# Nanobody design against proteinase inhibitor I13 from Asteraceae

Target, proteinase inhibitor I13 (possibly a single domain of it): MNKVCAWMINTGKDSWPELVGAKGEAAAATIEKENPLVNAIVILEGTPTPRDFRCDRVWVWVNDKGVVTRTPIIT

Starting nanobody: QVQLVESGGGLVQVGGSLRLSCVVSGSTSRYGLMGWYRQAPGKRREMVADISFTGSTGYAGSVKGRFTISRDNAKKTSYLQMNNVKPEDTGVYYCRLLAYYDYWGQGTQVTVSS

Computed backbone of the complex, before any changes:
Amino acid sequence: MNKVCAWMINTGKDSWPELVGAKGEAAAATIEKENPLVNAIVILEGTPTPRDFRCDRVWVWVNDKGVVTRTPIIT
Amino acid sequence: QVQLVESGGGLVQVGGSLRLSCVVSGSTSRYGLMGWYRQAPGKRREMVADISFTGSTGYAGSVKGRFTISRDNAKKTSYLQMNNVKPEDTGVYYCRLLAYYDYWGQGTQVTVSS
């Protein structure tokens, strides 16, 4: 899954299943604290996103109450 | 309120260069993904380039090697340097910010003439 990131020497945490159900902004802050090489971006469910893969990007999907609905992962 | 203001569009000759700027004003998170999209007449809006807060970039295949996206996080500004422009680069260019909400600018026209 993160073979490109391993090649680029990004060996930090790449998945945050424990953050499902947290508030999105708090989750994004935790992600960037735990892996300072990534940009965690809070977005509403249904937002069109680029389809490429990047080692420094984590989407933090939230519902209309700002609650994380999917496991944040590097993608 | 968040506003995205594009500038730098206009007329450019085939093979020429143009630099677009997008300034984000208002209250926003600086963690957003900044991007440029374009729409030619009769076509769907398409991604051109984007750049993460930490500097990683993505490009449409049709612009790789010709266009460069950059950002100045302190100024909340993204730049699209367009080199060696082609007639197919003609269209309205929109700035996008993904930062909780999906923000778009009003667009700036780029017209490539021979």

Residues are numbered sequentially along each chain, not by an antibody scheme. All structures and binding effects described here are computed, not measured.

The site on the target includes a helix bearing E25, A28 and E32, a strand from N39 to L44, loop residues from T47 to D56, and the strand residues W59 and V62. The binder's CDR1 reaches the helix, its CDR2 faces the charged D52, R54 and D56, and its CDR3 lies along the N39 to L44 strand. Substitutions are always in the binder. Each variant is made from and compared with the reference, the best design up to that point.

1. F53T and T54N in CDR2 are combined with R96V and A99I in CDR3. Binder F53 and A99 graze target N39 and V42 respectively, while binder T54 hydrogen-bonds to target D56 and binder R96 to the backbone of target P48. Predicted binding is greatly reduced. The variant has no reliable placement on the target, and although lost hydrogen bonds may contribute, no single substitution can be blamed.

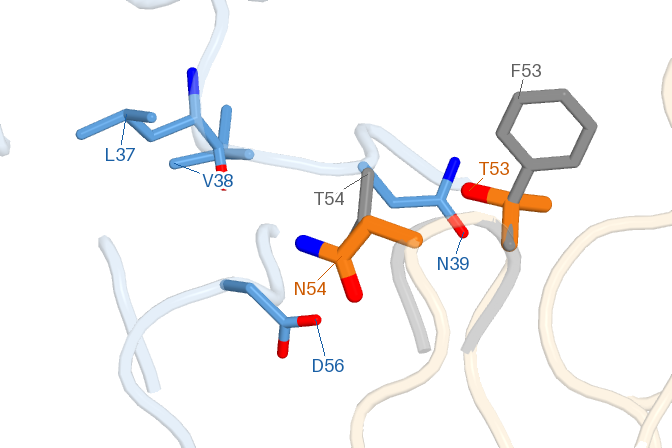
T54N and F53T laid onto the reference pose near target V38, N39 and D56, with old side chains gray, new ones orange and target residues blue. In every panel, a dashed line is a polar contact in that particular model; some don't hold up in repeat predictions, and the text doesn't count them.

2. Y31F removes the hydroxyl from a CDR1 tyrosine that rests against target E32. Predicted binding is essentially unchanged, and the starting design remains the reference. F31 keeps no consistent contact, while binder R30 gains one with target A28. The hydroxyl appears to contribute little.

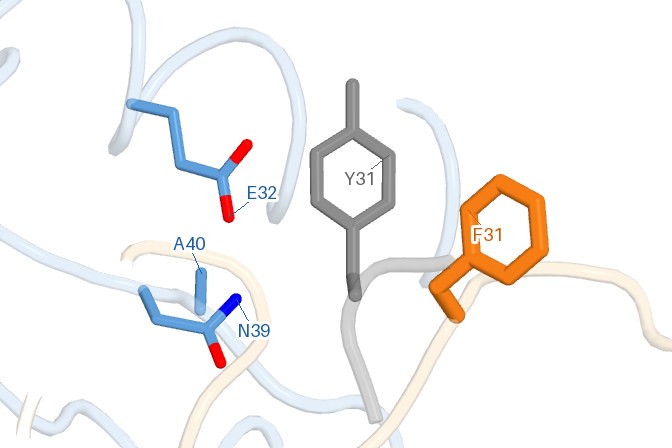
Y31F beside target E32, N39 and A40.

3. Y31W and L33R in CDR1 accompany R96K and D102Y in CDR3. In the reference, binder Y31 lies against target E32, L33 against target P50 and W59, and D102 against target T47, while R96 bonds to the target's P48 backbone. The calculation strongly disfavors this variant and cannot settle on a bound arrangement. Putting a charge against proline and tryptophan is a plausible cost, but it is not tested alone.

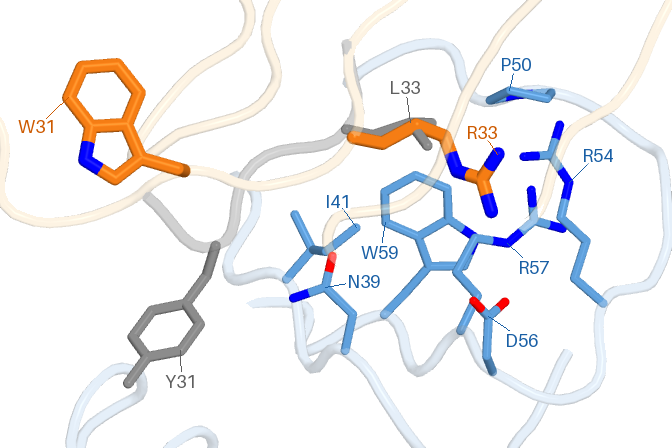
L33R and Y31W laid onto the reference pose near target N39, P50, R54 and W59.

4. S56N replaces a CDR2 serine that hydrogen-bonds to target D56. The variant ranks lower. No dependable complex emerges, so contacts cannot explain the result. Asparagine can also donate a hydrogen bond, which suggests that this ability alone is not enough here.

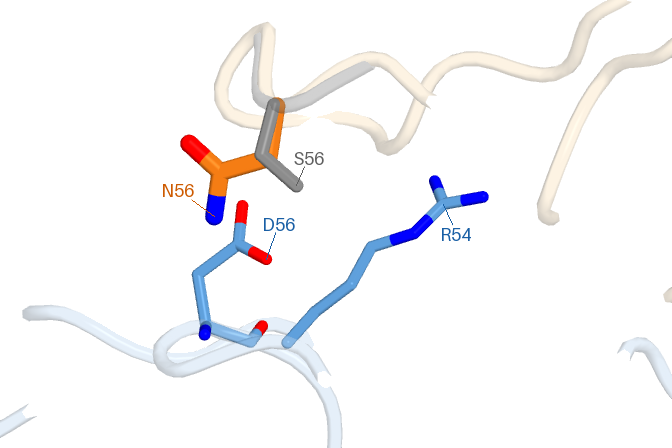
S56N laid onto the reference pose beside target R54 and D56.

5. Y31N puts a small amide in place of the ring lying on target E32. Predicted binding is improved, and this variant becomes the reference. N31 lightly touches target N39, A40 and I41, and binder R30 now lies against target E25 and A28. Removing the ring may let CDR1 settle closer to the helix, with asparagine suiting the polar edge of the neighboring strand.

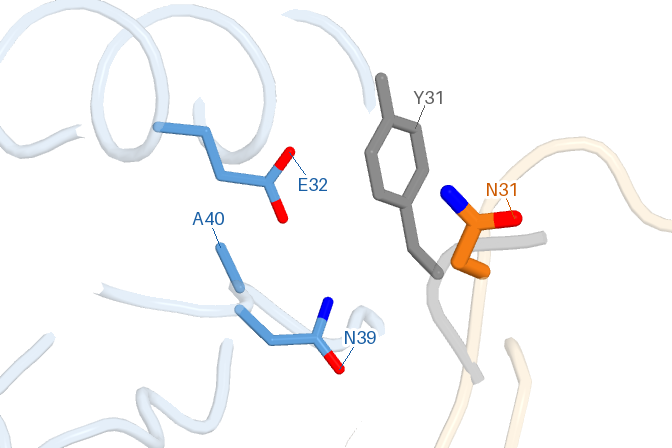
Y31N beside target E32, N39 and A40.

6. S29G and R30K in CDR1 are joined by R96D and D102N in CDR3. Binder S29 hydrogen-bonds to target E25, and R30 lies along the helix, forming a salt bridge with target E32. Binder R96 and D102 contact target P48 and T47 respectively. The set is predicted to diminish binding sharply, and no trustworthy pose results. Disturbed helix contacts or the charge reversal at position 96 could be responsible.

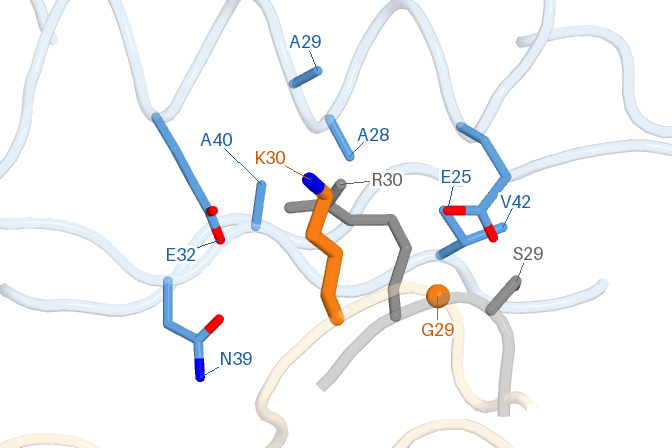
R30K and S29G near target E25, A28 and E32.

7. S56L and G58Q in CDR2 come with L98I and Y101R in CDR3. Binder S56 hydrogen-bonds to target R54 and D56, G58 skims target D52 and R54, L98 rests on target W59, and Y101 on target L44. The calculation favors this variant, and all four substitutions enter the reference. Binder L56 keeps a backbone bond to target R54 and lies against target D56. Binder Q58 hydrogen-bonds to target D52 and leans on target R54, I98 spans target I43, P50 and W59, and R101 makes only glancing contact. Elsewhere, binder L33 shifts from target P50 to R54, and CDR1 gains an R30 salt bridge to target E25 while losing other helix contacts. Fuller coverage of the target probably helps, though this variant alone cannot apportion the gain.

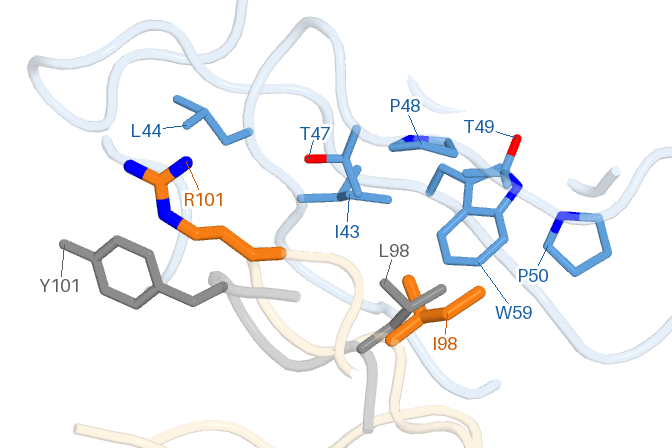
L98I and Y101R near target I43, L44, T47, P50 and W59.

8. S29G, L33I, S52R and Y100F span all three CDRs. Binder S29 brushes target E25, L33 lies on target R54, and S52 hydrogen-bonds to target D56. Binder Y100 pairs its backbone with target V42 and L44, rests on target L44 and V62, and bonds to target T47. Predicted binding is much reduced, with no credible pose. Arginine may be too large for the serine's place despite the nearby acid, but the other substitutions could equally be at fault.

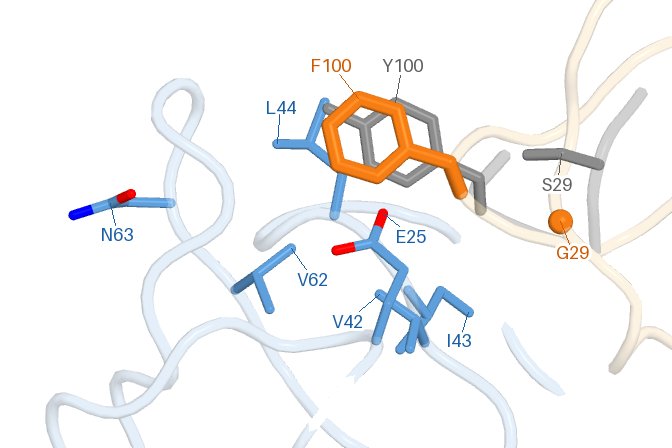
Y100F and S29G near target E25, V42, L44 and V62.

9. L56S restores the original serine where the binder's leucine lies against target D56. This variant ranks below the reference. Serine regains the hydrogen bond to target D56 and keeps the backbone bond to target R54, but binder L33 loses target R54 and binder R30 loses its salt bridge to target E25. The reversal isolates a benefit of leucine, whose nonpolar bulk seems to seat CDR2 better than a polar group does.

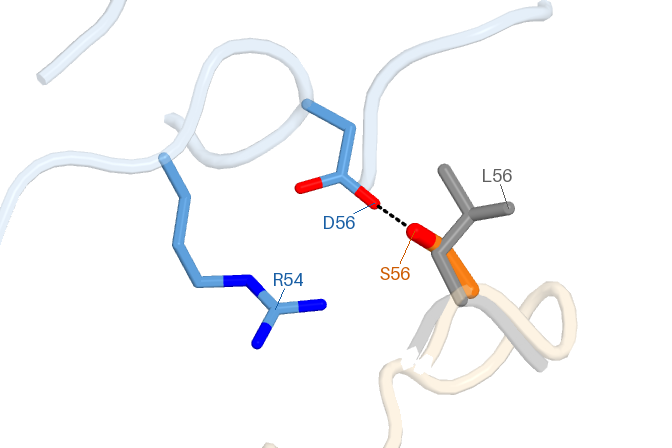
L56S beside target R54 and D56.

10. Y100H puts a smaller, more polar ring at the CDR3 position that pairs with the target strand and covers target L44 and V62. Predicted binding is reduced. H100 keeps the backbone pairing with target V42 and L44 but loses the side-chain packing and the bond to target T47. The binder's R30 salt bridge to target E25 also goes. Histidine is probably a poorer cover for this hydrophobic patch.

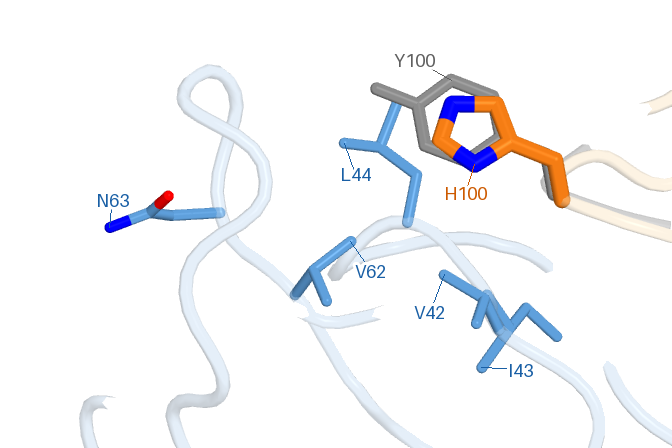
Y100H beside target V42, L44 and V62.

11. I98L, A99Y, Y100M and R101Q rewrite the middle of CDR3. Binder I98 sits on target I43, P50 and W59, and Y100 on target L44 and V62, while A99 and R101 only skim the surface. The variant ranks far lower. L98 lacks the contact with target P50, and M100 keeps the backbone pairing but trades packing on target L44 for V42. Y99 adds a hydrogen bond to target E25 and packing on V42, while Q101 just reaches target T47. The new contacts apparently fail to compensate for the altered hydrophobic fit, though the individual effects are unknown.

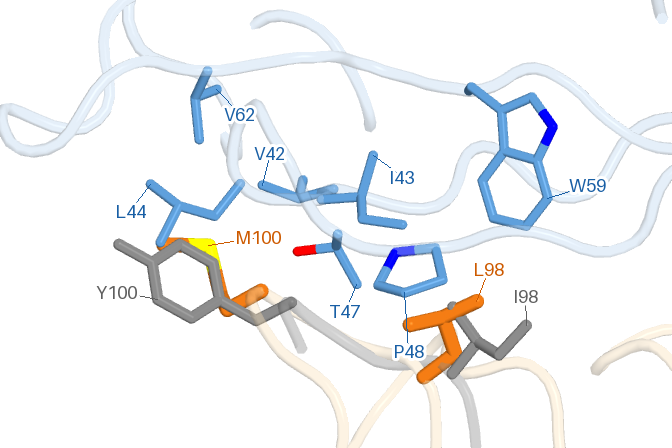
Y100M and I98L near target V42, I43, L44, W59 and V62.

12. D102E lengthens a CDR3 acid that lightly touches target T47 and P48. The calculation disfavors it. E102 rests on target P48, and binder T54 gains a hydrogen bond to target D56, so the contacts do not account for the decline.

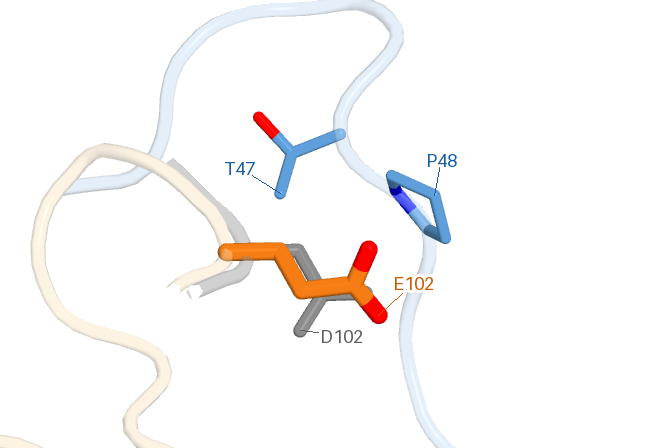
D102E beside target T47 and P48.

13. T54A trims a CDR2 threonine that only brushes target D56 in this reference. The substitution is predicted to diminish binding. A54 has no persistent contact with the target. Threonine's hydroxyl bonds to target D56 in several other models, so even an intermittent interaction may be worth keeping.

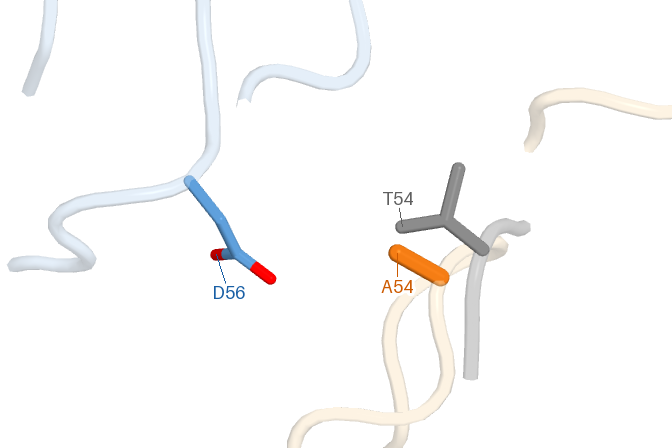
T54A beside target D56.

14. N31V replaces the CDR1 asparagine that lightly touches target E32, N39, A40 and I41. Predicted binding is greatly reduced. V31 makes no stable contact, and binder Y100 loses its backbone bond to target V42. Smallness alone therefore does not seem to explain asparagine's advantage over the aromatic rings. Valine's branched, nonpolar shape may fit poorly against the strand and disturb the CDR3 pairing nearby.

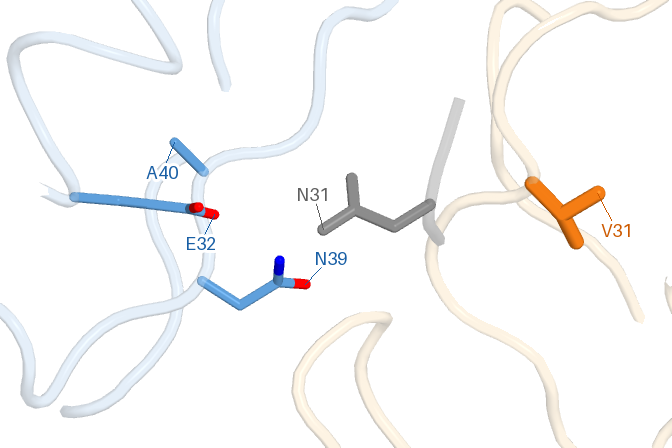
N31V beside target E32, N39 and A40.

15. Y100G removes the binder side chain that covers target L44 and V62. The variant ranks far below the reference, and its position on the target is uncertain. Glycine could still form the backbone bonds, but it offers no hydrophobic cover and makes the loop more flexible. Together with histidine, it suggests that the tyrosine side chain helps hold the strand pairing in place.

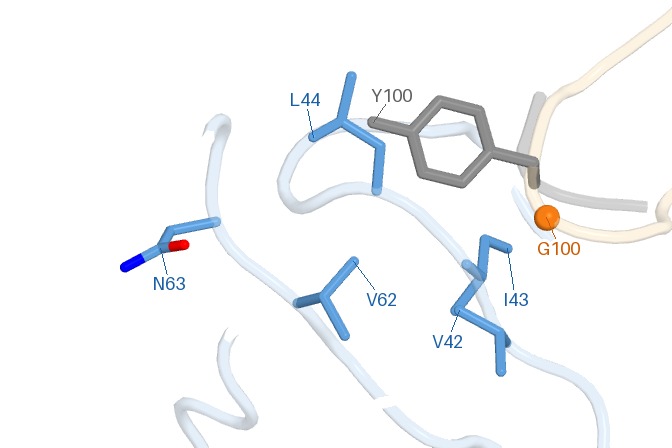
Y100G beside target V42, L44 and V62.

16. N31Y, L56R, Q58N and I98L alter all three CDRs. Binder N31 skims the helix and strand, L56 and Q58 engage target D52, R54 and D56 between them, and I98 lies on target I43, P50 and W59. The calculation strongly disfavors the combination and finds no convincing pose. It undoes the favorable Y31N and puts a positive charge near target R54, but neither is established as the cause.

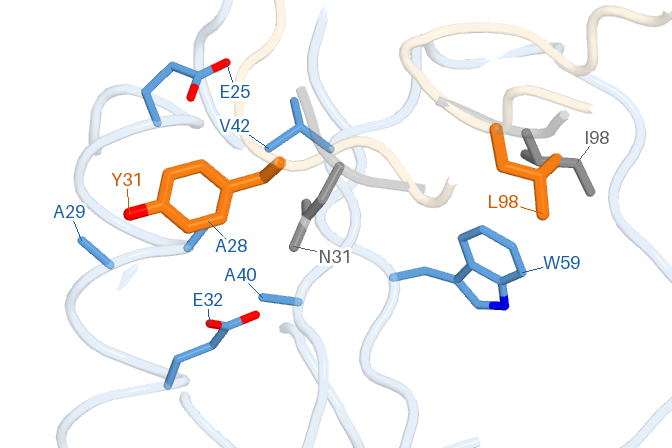
I98L and N31Y near target E32, A40, V42 and W59.

17. D50N neutralizes a CDR2 aspartate that forms a salt bridge with target R54 while lying close to the like-charged target D52. Predicted binding is sharply reduced. N50 hydrogen-bonds to target D52, but the salt bridge is gone. Binder Q58 loses its own hydrogen bond to target D52, and contacts shift in CDR1 and CDR3. The attraction to the arginine appears to outweigh any repulsion from the neighboring acid.

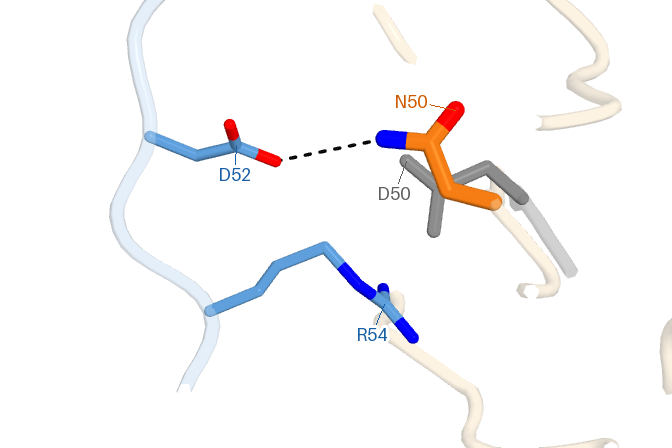
D50N beside target D52 and R54.

18. D50T places a short, neutral hydroxyl side chain at the same binder position, opposite target R54 and D52. This variant ranks much lower. T50 hydrogen-bonds to target R54, yet binder L33 loses its contact with that arginine, Q58 its bond to target D52, and R30 its salt bridge to target E25. Both neutral replacements suggest that the negative charge matters, perhaps by holding target R54 where other binder residues can lie against it.

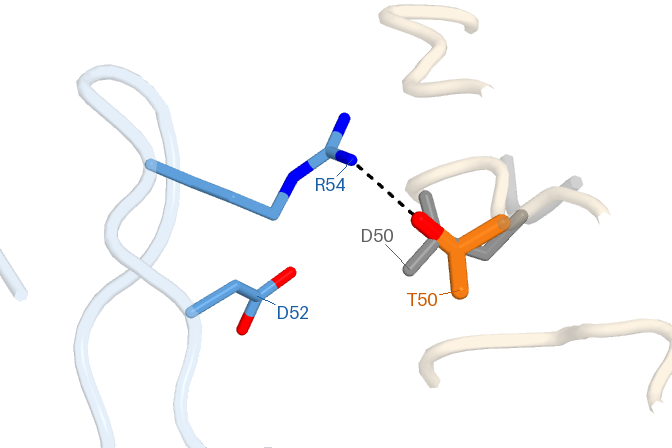
D50T beside target D52 and R54.

19. F53G removes a CDR2 ring from a residue whose contact with target N39 is a backbone hydrogen bond. The substitution is predicted to boost binding greatly, and the variant becomes the reference. G53 keeps that bond, binder T54 now rests on target V38, and binder S29 and R30 regain contacts with target E25 and A28 respectively. The ring probably obstructed a closer approach, or glycine may allow a better-fitting turn.

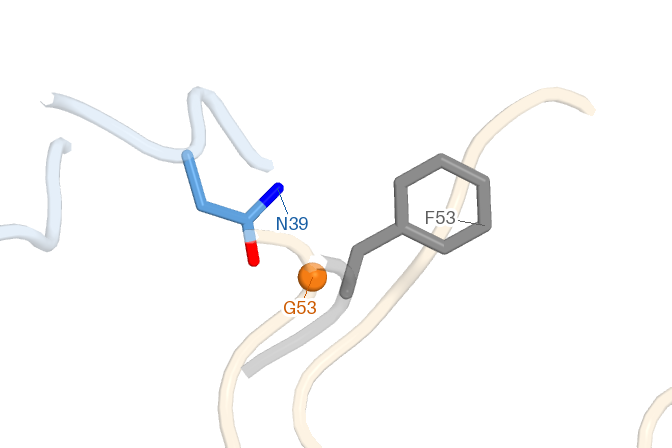
F53G beside target N39.

The best design overall is variant 19, which carries Y31N, F53G, S56L, G58Q, L98I and Y101R. It ranks far above the starting design, and its interface is predicted with confidence.

Final sequence: QVQLVESGGGLVQVGGSLRLSCVVSGSTSRNGLMGWYRQAPGKRREMVADISGTGLTQYAGSVKGRFTISRDNAKKTSYLQMNNVKPEDTGVYYCRLIAYRDYWGQGTQVTVSS

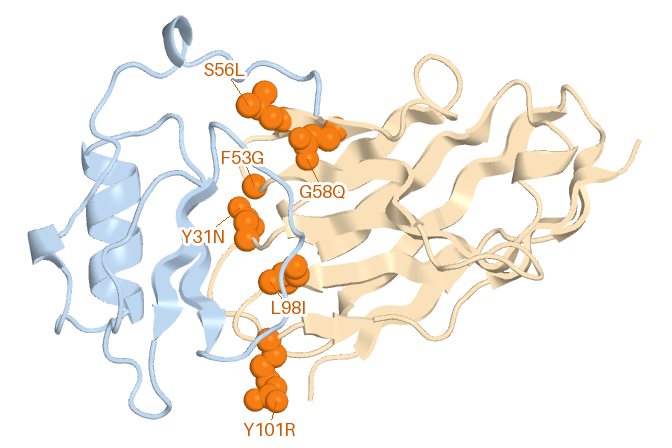
The final complex, with the target pale blue, the binder pale orange and side chains that differ from the start shown as orange spheres.

On this target, the predictions favor a CDR3 that pairs its backbone with target V42 and L44, with tyrosine at binder position 100 covering target L44 and V62. Histidine and glycine are disfavored there. Binder I98 fits the hydrophobic surface of target I43, P50 and W59, although its benefit is never isolated, and aspartate is preferred to glutamate at binder position 102.

At the target's charged loop, the calculation favors an acid at binder position 50 opposite target R54, even with target D52 close by. Binder T54 and L56 rank above the smaller replacements tried beside target D56. Binder S52 and Q58 add hydrogen bonds here, and L33 adds packing, but these change only in combinations.

Near target N39, the predictions favor asparagine at binder position 31 and glycine at 53, both making backbone hydrogen bonds to that residue in the final model, while binder S29 and R30 engage the helix. The choices to avoid are aromatic bulk at 31 or 53, valine at 31, a neutral residue at 50 and a smaller side chain at 100. Replacing binder R96 also calls for caution, since every variant that does so ranks far lower, though always with other substitutions present.